# Substitutions in a nanobody against a dihydroorotate dehydrogenase subunit

The surface this nanobody covers is mostly loops, bordered by a stretch of helix and a little strand, and it carries several acidic side chains. It belongs to the electron transfer subunit of dihydroorotate dehydrogenase B (NAD(+)) from *Paenalkalicoccus suaedae*.

Target sequence: MLSLEVTSNRFLTSDVVQMELTSEQDLGRGSVGKFIHIDVGRTLRRPISICEVDGHSLTIVYRIEGTGTAWLSERQSGEVLNALGPLGSGYPIMKSGKALLVGGGIGIPPLLQTAKELASNGVQVTTILGFRSEPFLVEEFATYSDVHVVTEDGSHGTKGFVTDVMDAFTYDTFYSCGPRAMLQAVKQRATSPGYLSLEERMGCGVGACLACVCDKADGTYAKVCTDGPVFESEEVVL

Starting nanobody: QVQLVESGGGLVQAEGSLRLSCLVSGDTIDYVLMGWYRQAPGKQREFVARILSSGSTGYADSVRGRFTISKDNSKKTLYLQMGSLQPEDTAVYYCRLISDGDYWGQGTQVTVSS

Here is the predicted structure of the unmutated complex.
């Protein structure tokens, strides 16, 4: 159980919010690609991916999608939130070579810590960020990688989908998080082994429901919130 | 099925005022966010104002102090009161609602003449 003090809570776009939190506990380095299960009011907790962690500091970035995240967006600096975590299995981090990160929508925030850790190992990082229209976190990713922005409406960067630009790059491993359709397309287009985060499928966040069940290539099932959210690309069926 | 219908657009002189309405129909009483967006000719769609179900509001810097978002839950209507209008406010204005889905209206034209 974590007690997290809100230190800032601000909109990045019309409906995407960045919250900065501090913990009395050192959150450590094992948080890459993991999530917290945060109390978003009196009745429910929500699984929210960790965007960045630095010792006692934690950043989450979330979209307002319901009453829980709307309530969360109204929390003020100095308020204390309760959470469980870090939870889940995160991304394995390469020690050298070339990495391609492909993030879409609210799947973008969990890739930031991954970019940071890869860059700290001297990995050459290229990041493709896909949005419908309103970009966010672009400058943050540019600290650690060569960033390419793709928007569905063409308002920023390249018009289209993230897979439209993947062929321009060479890479030894890919790391991806985003909507199901994007992950399917990335898996089909990728030229290397890689990792997919299926966090968008998470329901309860603790394995108590079957809303987050996915098919594995060996014919068995996995619960995204307990067995994942990160899987090897070949391990899962999308 | 949620539907959003904007009204109240039109032609107005600079420094004038206009009030937009967005009527929400369908089975959504549990919305969490409503807002207004606009798209000027040749430009990207941009955020104008939002209101959360709690009544908390937010505005784009370009309209802060001139525009006011409000809602009337009994009439299922979102409003945008626009004051001190300038030619750069000329755009198609869209209503948005977030509930169990993300819904958009078809838009209403606002033209501000100099």
């Amino acid at each position: 159980m974590l007690s997290l003090e809100v230190t800032s809570n601000r909109f990045l776009t019309s409906d995407v919010v960045q919250m900065e939190l501090t913990s009395e506990q050192d959150l450590g380095r094992g948080s890459v690609g993991k999530f917290i299960h945060i109390d978003v009011g009196r009745t429910l907790r929500r699984p929210i991916s960790i965007c960045e962690v630095d010792g006692h500091s934690l950043t989450i970035v979330y979209r307002i999608e319901g009453t829980g995240t709307a309530w969360l967006s109204e929390r003020q600096s100095g308020e204390v939130l309760n959470a469980l975590g870090p939870l889940g299995s995160g991304y394995p981090i390469m020690k050298s070579g070339k990495a391609l990160l492909v993030g879409g929508g609210i799947g973008i925030p969990p890739l930031l810590q991954t970019a940071k850790e890869l860059a700290s190992n001297g990995v050459q990082v290229t990041t493709i960020l896909g949005f419908r229209s309103e970009p966010f976190l672009v400058e943050e990713f540019a600290t650690y990688s060569d960033v390419h922005v793709v928007t569905e409406d063409g308002s920023h960067g390249t018009k289209g989908f993230v897979t439209d630009v993947m062929d321009a790059f060479t890479y030894d491993t890919f790391y991806s998080c985003g909507p199901r359709a994007m992950l399917q397309a990335v898996k089909q287009r990728a030229t290397s082994p890689g990792y997919l985060s299926l966090e968008e499928r998470m329901g309860c966040g603790v394995g108590a429901c079957l809303a987050c069940v996915c098919d594995k290539a060996d014919g068995t099932y996995a619960k995204v919130c307990t067995d994942g959210p990160v899987f090897e690309s070949e391990e899962v069926v999308l | 099925q949620v539907q959003l219908v904007e009204s109240g657009g039109g032609l107005v002189q600079a420094e004038g005022s206009l009030r937009l309405s967005c009527l929400v129909s369908g089975d959504t009483i549990d919305y969490v966010l409503m807002g207004w967006y606009r798209q000027a000719p040749g430009k990207q769609r941009e955020f104008v104002a939002r209101i959360l179900s709690s009544g908390s509001t937010g505005y784009a810097d370009s309209v802060r102090g001139r525009f006011t978002i409000s809602k009337d839950n009994s009439k299922k209507t979102l409003y945008l009161q626009m004051g001190s209008l300038q030619p750069e406010d000329t755009a198609v204005y869209y209503c948005r609602l977030i509930s169990d889905g993300d819904y958009w209206g078809q838009g209403t034209q606002v033209t501000v003449s100099s």

Numbering runs sequentially along each chain, without an antibody scheme. Structures and outcomes are computed rather than measured, with each change in binding reflecting how a prediction model scores that variant's interface. Each design modifies the current lead, initially the starting nanobody.

## S54G

S54, in the binder's CDR2, hydrogen-bonds to E74 on the target's helix. What happens when glycine removes its side chain?

The design ranks lower, and the model cannot place it with confidence. Losing the serine's bond may be the cost in this sequence context.

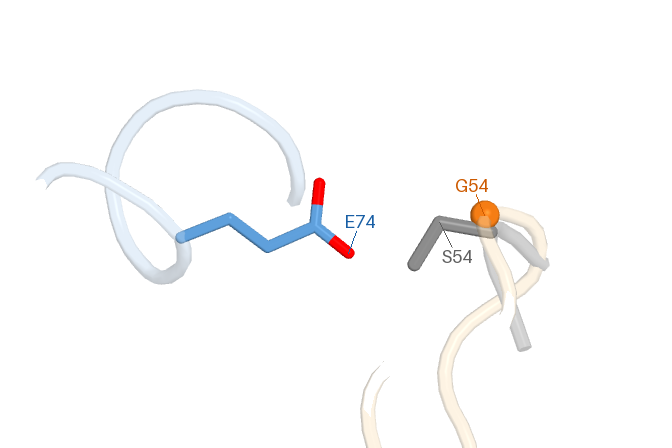
S54G beside target E74, with the old side chain in gray, the new residue in orange and the target in blue. In every panel, a dashed line is a polar contact in that particular model; the text counts only contacts that most of the models share.

## L33K

L33 in CDR1 only grazes the target's S14 and I64. How does a lysine fare here?

It is predicted to diminish binding sharply, and no reliable pose emerges. Although the surface is acidic, a charge beside the hydrophobic I64 may lose water without finding a partner.

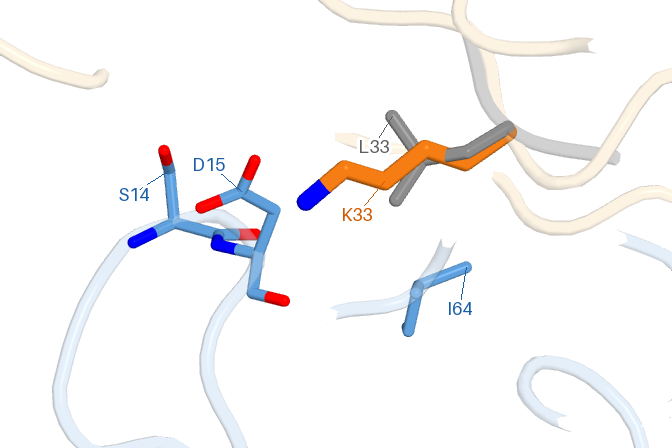
L33K laid onto the earlier pose, with target S14, D15 and I64.

## R96I

R96 in CDR3 forms a salt bridge with the target's D15. What comes of substituting a branched, nonpolar isoleucine?

The predicted effect is strongly negative, leaving the binder's placement uncertain. Isoleucine cannot pair with a carboxylate, so the missing bridge is the likely cause.

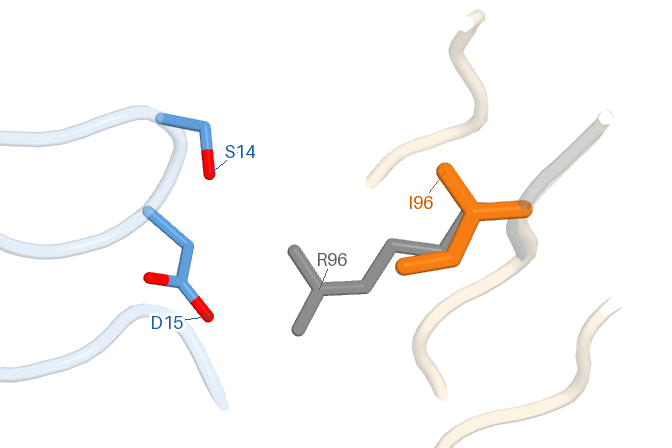
R96I laid onto the earlier pose, with target S14 and D15.

## L52F

L52 in CDR2 rests against the target's E74. What does the larger, aromatic phenylalanine do?

This design is far inferior by the score. There is no dependable structure to inspect, but a rigid ring may fit poorly against the helix.

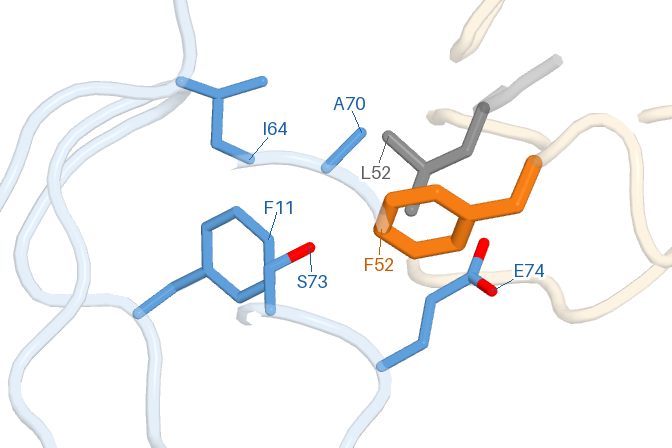
L52F among target F11, I64, A70, S73 and E74.

## D102F

D102 in CDR3 makes marginal contact with the target's R132. Which way does trading its charge for phenylalanine move the prediction?

The substitution is expected to reduce affinity greatly, and the complex is not confidently modelled. So faint a contact hardly explains this, though longer-range attraction to the arginine may matter.

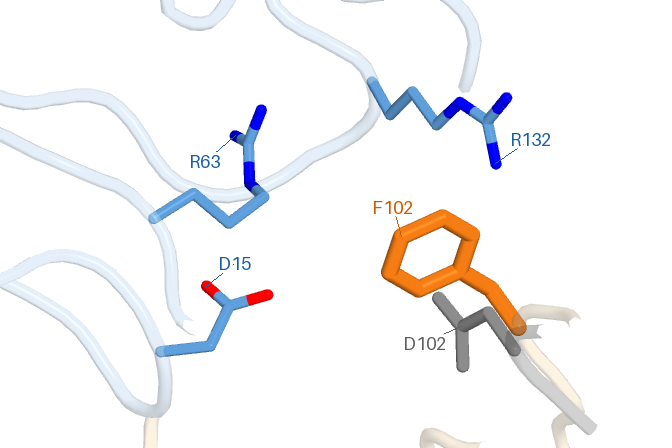
D102F with target D15, R63 and R132.

## L52V and S54N

The binder's L52 and S54 both meet the target's E74, by packing and hydrogen bonding respectively. What if the first shrinks to valine while the second grows to asparagine?

The pair ranks far lower and yields no trustworthy pose. The fit around E74 is plausibly disturbed, but neither substitution can be blamed separately.

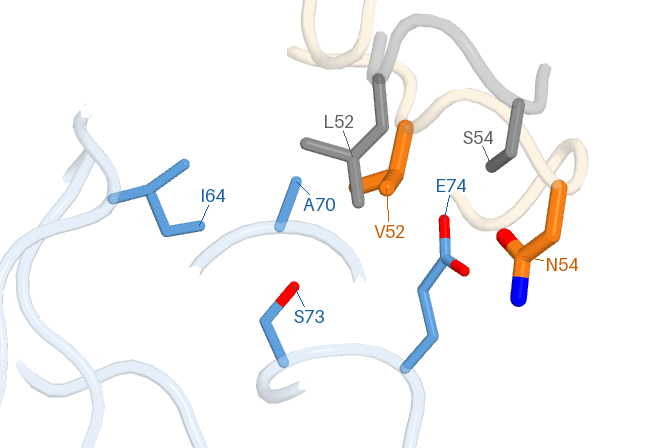
L52V and S54N with target I64, A70, S73 and E74.

## R50L

R50 in CDR2 lies against the target's F11 and hydrogen-bonds to the backbone of its S14. How does leucine compare?

Predicted binding falls steeply, and the model settles on no clear arrangement. Leucine offers nonpolar surface but lacks arginine's reach and hydrogen-bond donors, either of which could matter.

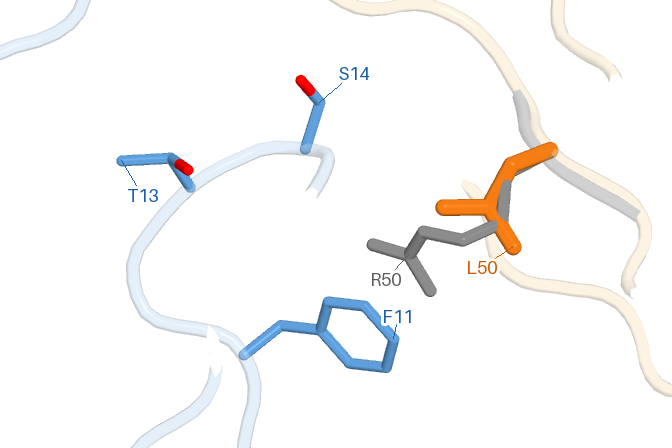
R50L laid onto the earlier pose, with target F11, T13 and S14.

## S54D

The binder's S54 offers a neutral hydroxyl to the target's E74. What follows if it becomes aspartate?

The design ranks much lower, with its binding geometry unresolved. Repulsion between neighboring carboxylates is a reasonable explanation.

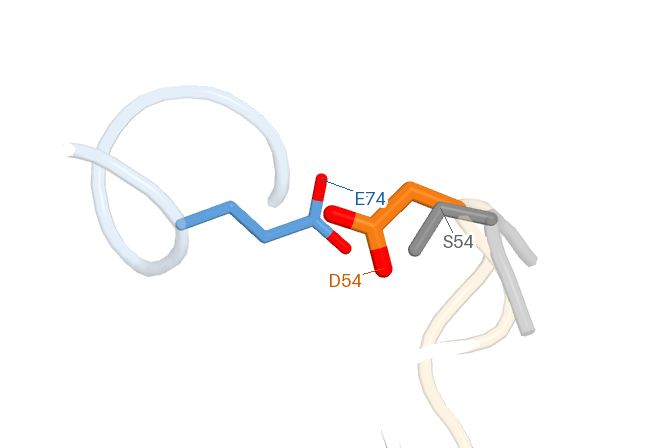
S54D laid onto the earlier pose, with target E74.

## R96L

Leucine branches farther from the backbone than isoleucine does. How does it serve in place of the binder's R96, the salt-bridge partner of target D15?

It too is far inferior by the score and gives no convincing pose. Two nonpolar shapes faring alike suggests that arginine's charge is what counts.

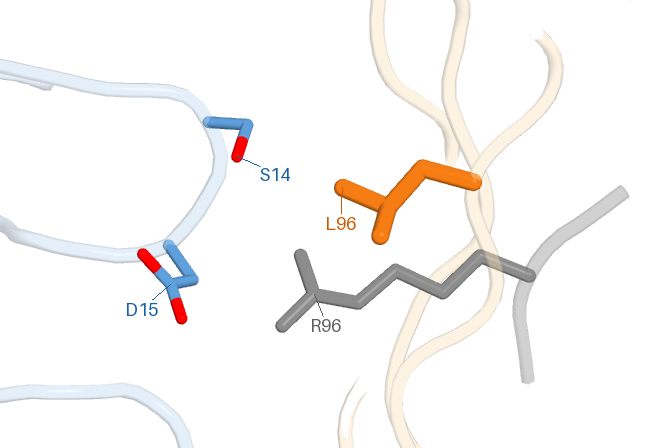
R96L with target S14 and D15.

## V32A

V32 in CDR1 sits against the target's G66. What is the effect of trimming it to alanine?

The substitution is expected to enhance affinity greatly, and this design becomes the current lead. A32 still touches G66, while the binder's Q44 loses its hydrogen bond to the backbone of target S155. Glycine leaves the target's main chain exposed, and a lone methyl may settle against it more easily than branched valine.

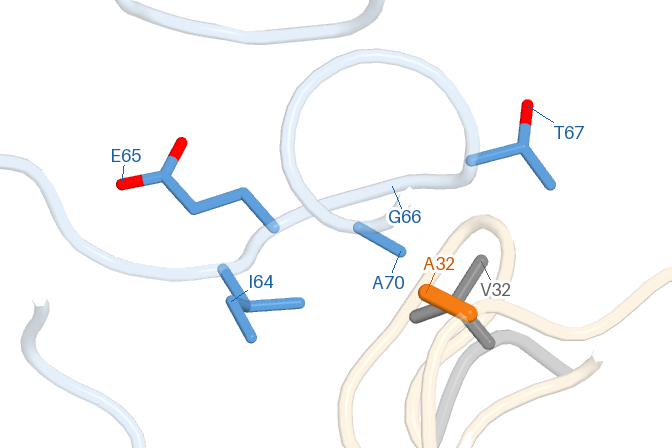
V32A with target I64, E65, G66, T67 and A70.

## S54D on the V32A background

With A32 in place, the binder's S54 still hydrogen-bonds to target E74. How does aspartate fare in this setting?

The predicted effect is strongly negative. D54 contacts E74 and bonds to it through the backbone, but the two negative charges lie close together. Elsewhere, the binder's S53 gains a hydrogen bond to E74, and its L52 reaches target F11. Repulsion probably outweighs these additions, and the current lead is kept.

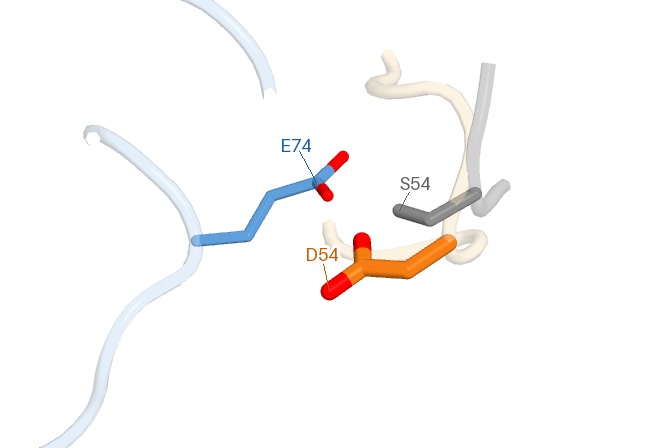
S54D beside target E74.

## T28V and S54G

T28 in CDR1 has no consistent contact with the target, whereas S54 bonds to the target's E74. What happens when they become valine and glycine together?

The design ranks higher, and both substitutions carry forward. V28 also lacks a steady contact. The backbones of binder G54, G55 and S56 now hydrogen-bond to E74, and L52 meets target F11. Glycine may let the loop curl around the carboxylate. Yet S54G alone ranks lower on the starting nanobody, so its effect may depend on A32 or V28, and neither new substitution can take sole credit.

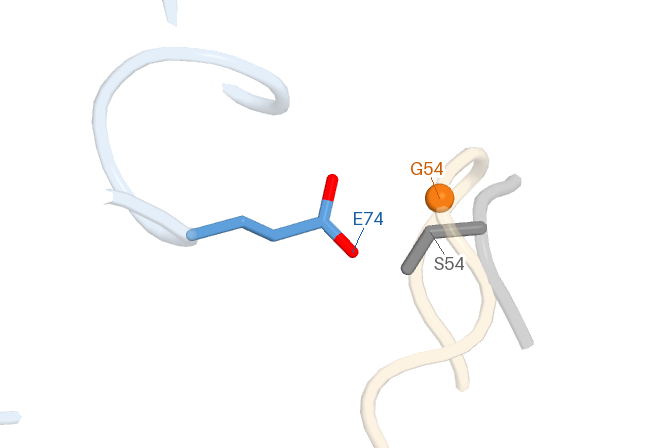
S54G beside target E74.

## Y31F

Y31 in CDR1 just brushes the target's T67. What does removing its hydroxyl, leaving phenylalanine, do?

The substitution is predicted to boost binding and joins the current lead. F31 has no persistent partner on the target, so the contacts do not explain the gain.

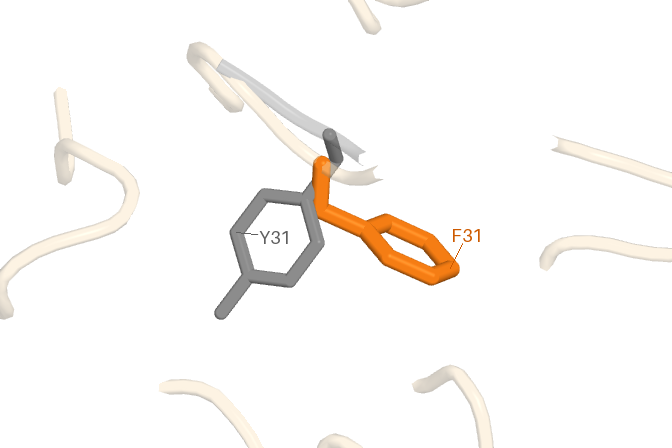
Y31F, with no target residue close enough to be drawn.

## A32M

The binder's A32 now nestles against target G66 and T67. How does a long, flexible methionine compare?

It ranks far lower and cannot be placed reliably, so alanine stays. With both valine and methionine inferior to alanine, space here appears tight.

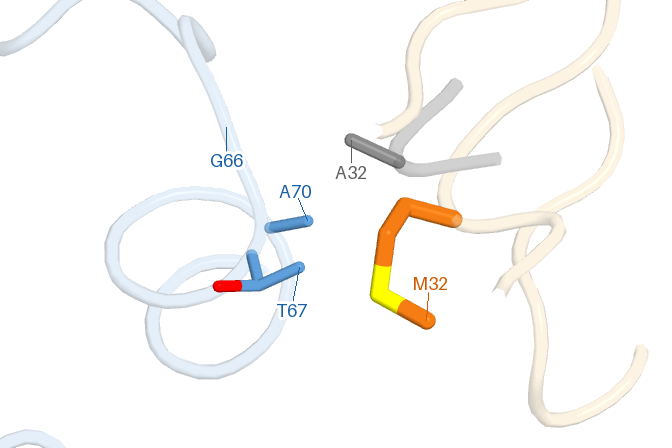
A32M with target G66, T67 and A70.

## What this target wants from a binder

The best design combines T28V, Y31F, V32A and S54G. It ranks far above the start, and its interface is predicted with confidence.

Final sequence: QVQLVESGGGLVQAEGSLRLSCLVSGDVIDFALMGWYRQAPGKQREFVARILSGGSTGYADSVRGRFTISKDNSKKTLYLQMGSLQPEDTAVYYCRLISDGDYWGQGTQVTVSS

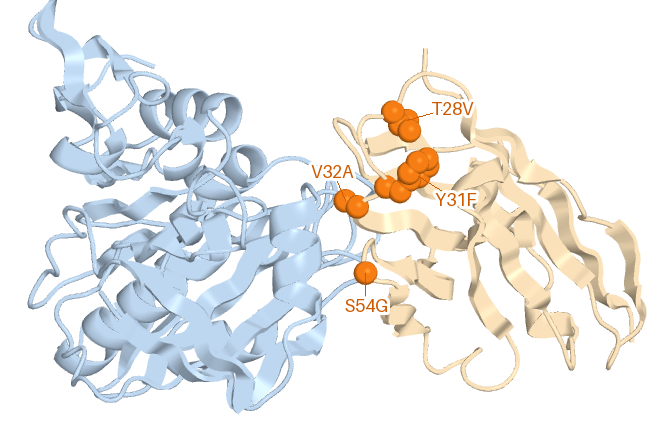
The final complex, with the target pale blue, the binder pale orange and side chains that differ from the start as orange spheres.

The predictions favor a binder that complements the target's acids. Arginine at binder position 96 pairs with target D15. Around target E74, the preferred CDR2 is a neutral G54, G55 and S56 turn offering backbone hydrogen bonds, at least alongside V28 and A32.

Packing favors alanine at binder position 32 against target G66 and T67, leucine at 33 against I64, arginine at 50 against F11, and leucine at 52 against F11 and E74. The framework's Y37 and F47 contact target S14, though alternatives there are untested. Phenylalanine at binder position 31 and aspartate at 102 are also preferred, for less evident reasons.

On the binder, the predictions argue against bulk at 32, lysine at 33, phenylalanine at 52 or 102, a negative charge at 54, and nonpolar replacements for R50 or R96.